Minibinder variants against a prophage protein

Target, prophage protein: MNKKQLAILEKAWDAQISCALKEQALPIIQTKSKIARQLCDDGFLNEVEITHQMVTFKGYEINHHGIAAYCSHLPDDVDIDEMEREMKQ

Starting binder: NPPSPETLAEFRESGIKLIEMLVAKGKSDSEILPLLTRYAMEKFGADFDNAIEVYKEWLRENQ

Predicted structure:
């Protein structure tokens, strides 16, 4: 997965998090990006329509496959195995 | 195959400790949730829905 694909997944992930933690956010990104379309065709995003106060919002929502892919490809400076050892001391 | 209630309870207990360690290291929500989700998936066979619910529980108790 390249940097442009990960950037789109990150935006969709952030939208999902904002919605989950803040009741005012929609869990979608609204974009005409061909990369988002490709991620949807590859099974990492779902194309959705949400109607709010008679306005239809079209966009992409990250699905469980997209979440797994994003979380697995994140460069991180945290060693979960080391932290688990610390938790179990 | 969803994890058992016992496995989810183990994840919740250990997940809260992981959250506390990450908060102590100065991590934000956007940094904590991906790590918590990986932890859930790799160690407990759980998923994002499980991870977000544990994080919400921690937030409610630490407001």
């Amino acid at each position: 997965m390249n940097k442009k694909q990960l950037a789109i997944l990150e935006k969709a992930w952030d939208a999902q998090i904002s919605c989950a933690l803040k009741e005012q956010a929609l869990p979608i990104i609204q974009t005409k990006s061909k990369i988002a379309r490709q991620l949807c065709d590859d099974g990492f995003l779902n194309e959705v329509e949400i109607t709010h106060q008679m306005v239809t919002f079209k966009g992409y929502e990250i699905n469980h496959h997209g979440i797994a892919a994003y979380c697995s490809h994140l460069p991180d400076d945290v060693d979960i195995d080391e932290m688990e050892r610390e938790m179990k001391q | 195959n969803p994890p058992s209630p016992e496995t989810l309870a183990e994840f919740r207990e250990s997940g809260i400790k992981l959250i506390e360690m990450l908060v102590a290291k100065g991590k934000s929500d956007s940094e904590i949730l991906p790590l918590l989700t990986r932890y859930a998936m790799e160690k407990f066979g759980a998923d994002f829905d499980n991870a977000i619910e544990v994080y919400k529980e921690w937030l409610r108790e630490n407001q």

All structures and binding changes below came from computed predictions of each variant's interface, not from measurements.

1. Given Ile52Leu, the model expected much better binding than for the starting design. In binder helix 3, Ile52 had touched target Ala20 and Leu21, whereas leucine touched only Ala20. Among other shifts, binder Lys25 gained a salt bridge to target Glu86, and binder Glu42 met target Ile80. Leucine suits helices better than β-branched isoleucine and may have let the binder settle differently. This variant became the parent.

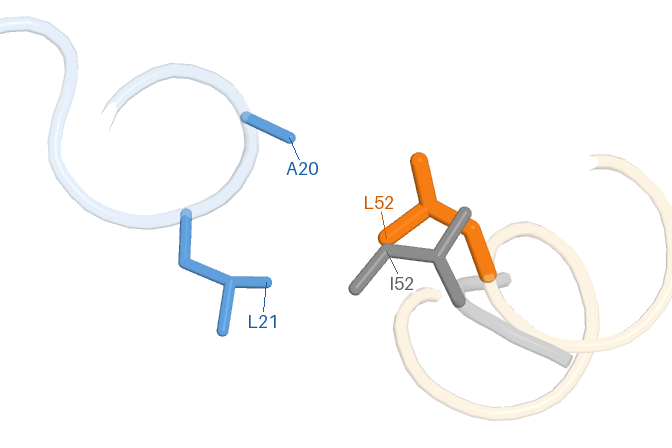
Ile52Leu beside target Ala20 and Leu21, with the old side chain gray, the new one orange and target residues blue. In every panel, a dashed line is a polar contact in that particular model; the text goes by what most predictions agree on, which may be fewer bonds.

2. After Arg38Ala, the binder showed a large loss in predicted affinity relative to the parent. Arg38, in helix 2, had formed a salt bridge with target Asp76 and leaned against Ile80. Alanine met target Cys71 and Leu74 instead, which probably could not make up for the lost charge pair. The parent was kept.

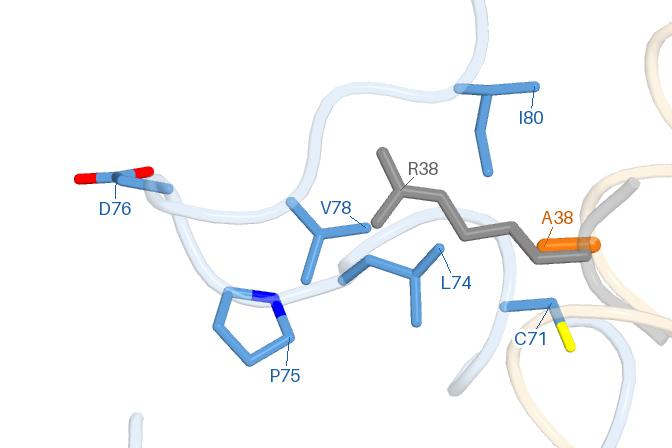
Arg38Ala with target Cys71, Leu74, Pro75, Asp76, Val78 and Ile80.

3. Status of Tyr55Thr: predicted affinity fell sharply versus the parent. Tyr55, in helix 3, had rested against target Leu21. The variant could not be placed reliably on the target, so its contacts were unknown, though threonine may have been too short to cover that leucine. The edit was dropped.

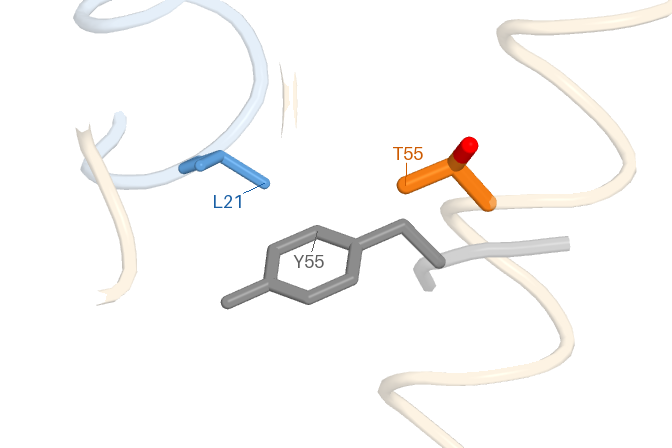
Tyr55Thr near target Leu21, with the variant laid onto the parent's pose.

4. Under Thr37Phe, the modelled interface became much weaker. Thr37, in helix 2, had touched target Trp13, while phenylalanine lay against Cys71. Binder Tyr39 lost its hydrogen bond to target Glu84, and binder Met41 left target Ala68. The bulky ring seemed to have displaced its helix, and the parent stayed.

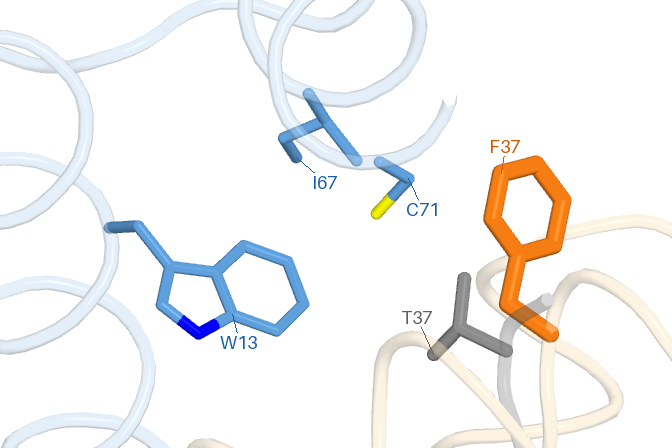
Thr37Phe with target Trp13, Ile67 and Cys71.

5. Variant Tyr55Ile gave a large predicted affinity loss. Unlike tyrosine, isoleucine held no lasting contact with target Leu21 or any other target residue, and binder Tyr39 again lost its bond to target Glu84. Hydrophobicity alone apparently did not replace the ring's reach and shape. Tyr55 was retained.

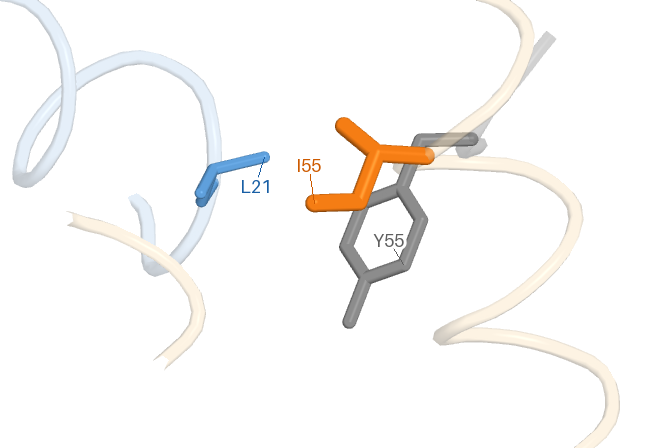
Tyr55Ile near target Leu21.

6. Given Glu42Arg, the model expected greatly diminished binding. Glu42, in helix 2, had lain against target Ile80, but arginine only grazed Ser72. The salt bridge from binder Lys25 to target Glu86 disappeared, as did the contact of binder Thr37 with target Trp13. A longer, positive side chain may have unsettled the wider interface. The edit was not carried forward.

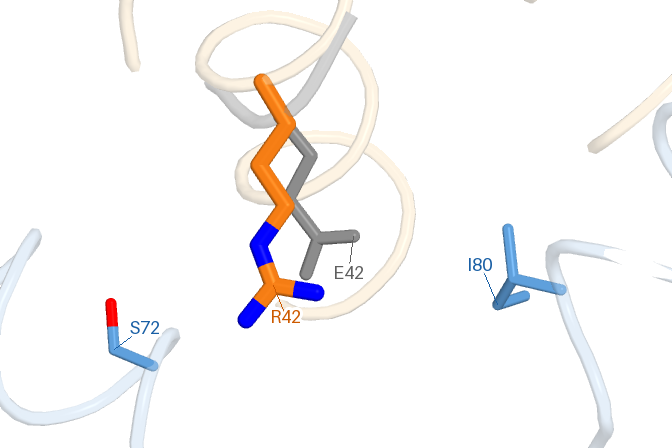
Glu42Arg with target Ser72 and Ile80.

7. After Tyr55Trp, predicted affinity dropped far below the parent's. Tyrosine had covered target Leu21, but with tryptophan no dependable binding arrangement emerged, leaving no contacts to interpret. Together with the threonine and isoleucine variants, this suggested that the site needed something close to tyrosine's size and shape. The parent was unchanged.

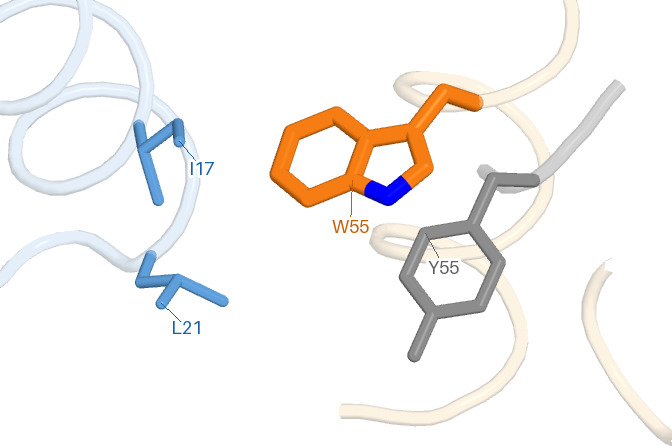
Tyr55Trp with target Ile17 and Leu21.

8. Status of Ser14Thr + Asp49Glu: predicted affinity stayed near the parent's. Binder position 14, in helix 1, only brushed target Met87 with either side chain, and position 49, in helix 3, never engaged the target consistently. Both edits were conservative and peripheral, which probably explained the result. Neither was kept.

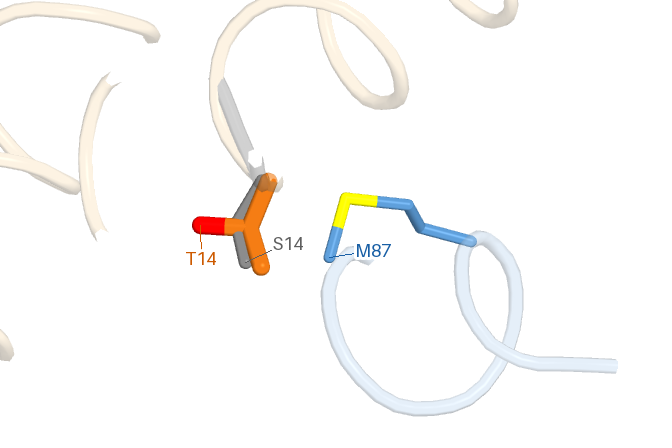
Ser14Thr near target Met87.

9. Under Pro34Lys, the modelled interface became stronger. Lysine kept this helix 2 position's contacts with target Trp13 and Ile17 and added salt bridges to Glu10 and Asp14. Binder Ser30 also gained a hydrogen bond to target Asp14. The benefit could have come from charge pairing, from removing a proline that cannot donate a helical backbone hydrogen bond, or from both. This variant became the parent.

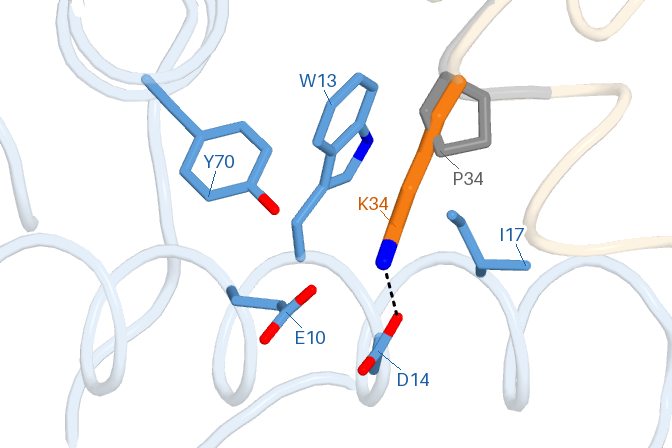
Pro34Lys with target Glu10, Trp13, Asp14, Ile17 and Tyr70.

10. Variant Leu18Glu + Glu42Ile was about level with the parent in predicted affinity. At binder position 18, in helix 1, glutamate kept leucine's contact with target Met83 but lost Met87. Binder Ile42 gave up the contact with target Ile80, and binder Lys25 lost its bridge to target Glu86. These contacts appeared dispensable, although the edits could have offset each other. The parent stayed.

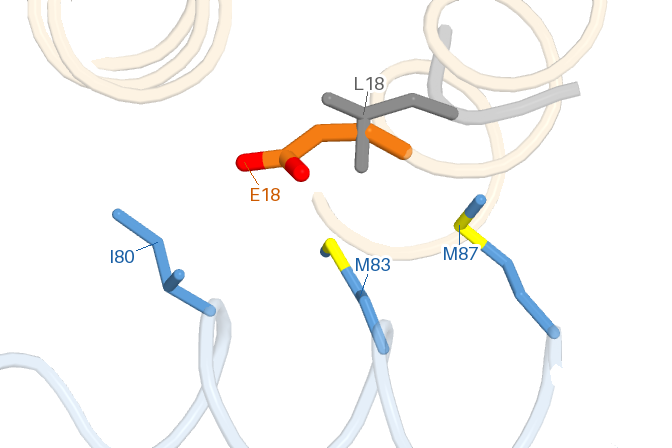
Leu18Glu with target Ile80, Met83 and Met87.

11. Given Glu42Asp, the model expected essentially unaltered binding. The shorter acid no longer reached target Ile80, but binder Tyr39 picked up that contact, and binder Lys27 paired with target Asp77. Losing Ile80 was therefore an unlikely sole cause of the result with Arg42, although that variant had a different parent. Glu42 was retained.

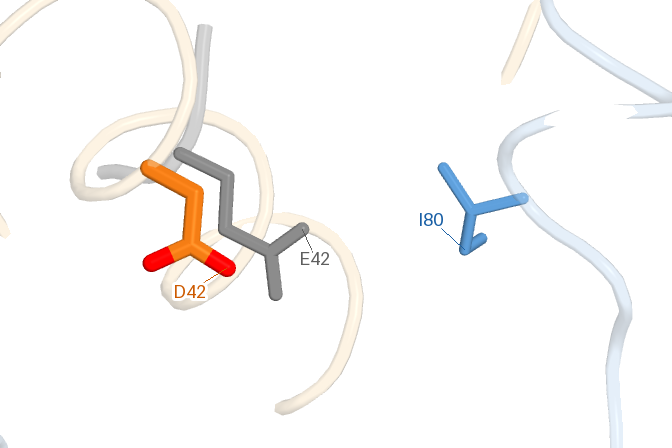
Glu42Asp near target Ile80.

12. After Ser30Arg + Phe48Trp, the binder showed rough parity with the parent in predicted affinity. In helix 2, Ser30 had hydrogen-bonded to target Asp14. Arginine formed salt bridges with target Asp14 and Glu23, hydrogen-bonded to Ser18 and the Asp14 backbone, and touched Ile17. In helix 3, Trp48 kept phenylalanine's contacts with target Trp13, Gln16, Ile17 and Ile67 and added a hydrogen bond to Gln16. Binder Lys34, however, lost its bridge to target Glu10. The new polar bonds may only have repaid such losses and the cost of shedding water. Both edits were dropped.

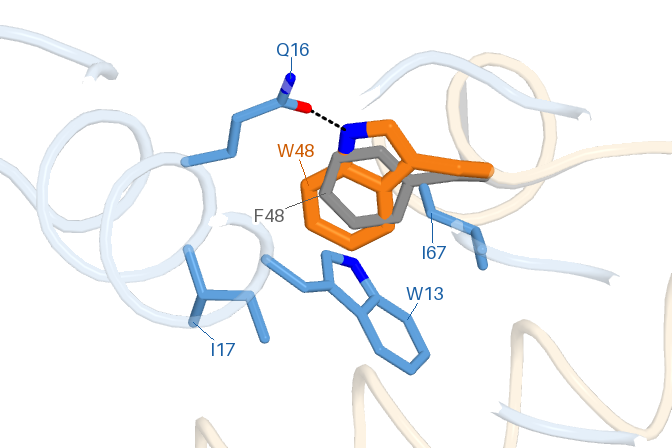
Phe48Trp with target Trp13, Gln16, Ile17 and Ile67.

13. Status of Arg12Lys + Lys34Ala: the parent's predicted affinity was roughly retained. Binder position 12, in helix 1, had no persistent partner on the target before or after. Ala34 touched target Trp13 and Leu74, giving up Ile17 and the salt bridges to Glu10 and Asp14, while binder Ser30 gained hydrogen bonding to target Trp13. This hinted that removing Pro34 had mattered more than adding charge, though the new contacts could have compensated. The parent was kept.

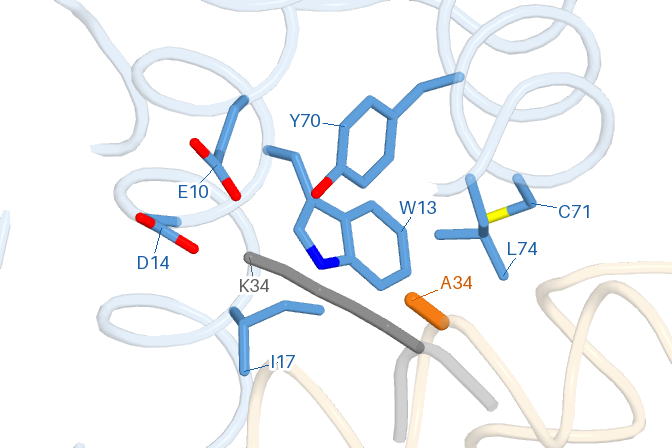
Lys34Ala with target Glu10, Trp13, Asp14, Ile17, Tyr70, Cys71 and Leu74.

14. Under Lys17Glu, the modelled interface became neither clearly stronger nor weaker. Both side chains reached from helix 1 to target Met87, so that contact probably relied on their aliphatic portions rather than their charge. Elsewhere, binder Arg38 gained a hydrogen bond to the backbone of target Val78, while binder Ser30 lost its bond to target Asp14. Lys17 stayed.

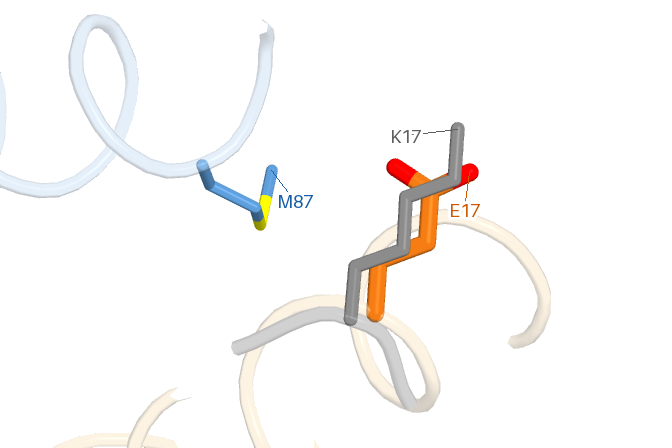
Lys17Glu near target Met87.

15. Variant Leu33Tyr + Phe48Ile gave a large predicted affinity loss. In helix 2, Tyr33 kept leucine's contact with target Ile17 but lost Leu21, as did binder Asp29. Binder Ile48 touched target His64 and Ile67, abandoning Trp13, Gln16 and Ile17. Removing the ring from this largely hydrophobic patch was a plausible cause, as was uncovering Leu21, but neither edit was tested alone. Neither was kept.

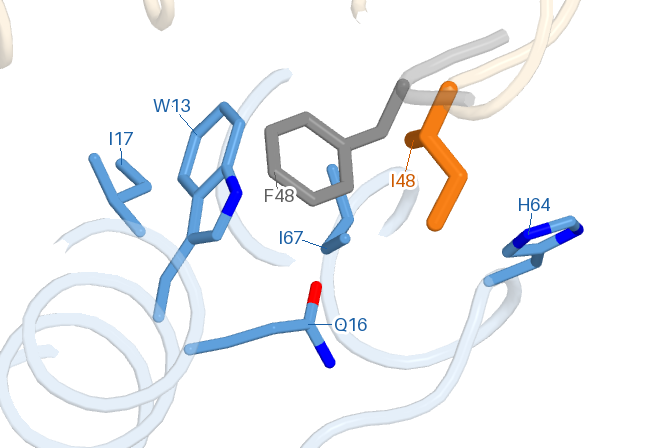
Phe48Ile with target Trp13, Gln16, Ile17, His64 and Ile67.

16. Given Arg12Lys + Arg38Ala, the model expected improved binding. Binder position 12 again stayed out of the interface, while position 38 traded target Ile80 for Cys71. Binder Glu42 also came close to the like-charged target Asp81. Unlike in variant 2, the parent's Arg38 had no salt bridge to target Asp76, so removing it may have cost less. The contacts did not clearly explain the gain, and neither edit could be credited alone. Both were carried forward.

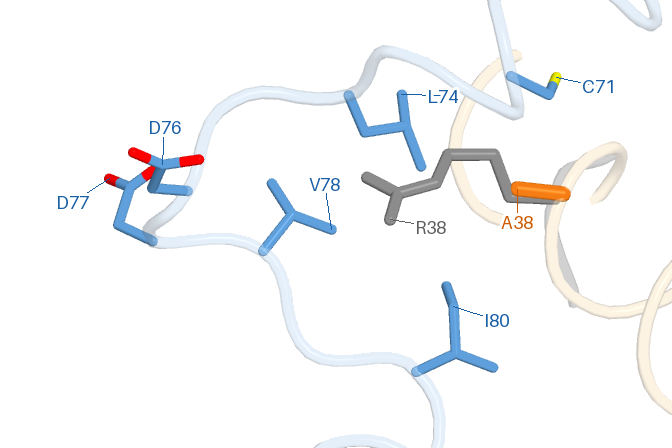
Arg38Ala with target Cys71, Leu74, Asp76, Asp77, Val78 and Ile80.

Variant 16 ranked best overall, carrying Arg12Lys + Pro34Lys + Arg38Ala + Ile52Leu. Its interface was modelled with confidence, and its predicted binding was far better than that of the start.

Final binder: NPPSPETLAEFKESGIKLIEMLVAKGKSDSEILKLLTAYAMEKFGADFDNALEVYKEWLRENQ

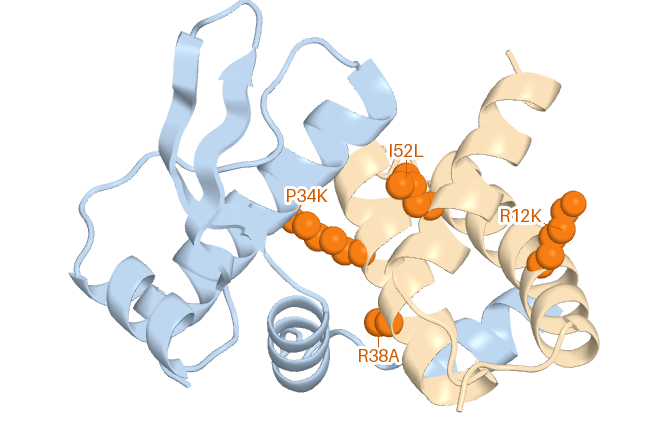
The final complex, with the target pale blue, the binder pale orange and side chains that differ from the start as orange spheres.

Overall, the predictions favored a binder that covered the target's hydrophobic surface from Trp13 to Leu21 with closely fitted side chains. On binder helix 3, that meant leucine at 52 against target Ala20, tyrosine at 55 against target Leu21, and probably an aromatic ring at 48. On helix 2, they favored Leu33, a compact residue at 37, and lysine or possibly alanine over proline at 34. Position 38 depended on context: arginine was preferred where it paired with target Asp76, while alanine, alongside Lys12, did better in a parent lacking that pair.

In the final model, binder Leu18, Met21, Leu35 and Tyr39 covered target Met83 and Met87, and binder Lys25, Lys34 and Lys43 paired with target acids, though extra polar contacts did not reliably improve predicted binding. The predictions disfavored threonine, isoleucine or tryptophan at 55, phenylalanine at 37, arginine at 42, and Tyr33 combined with Ile48.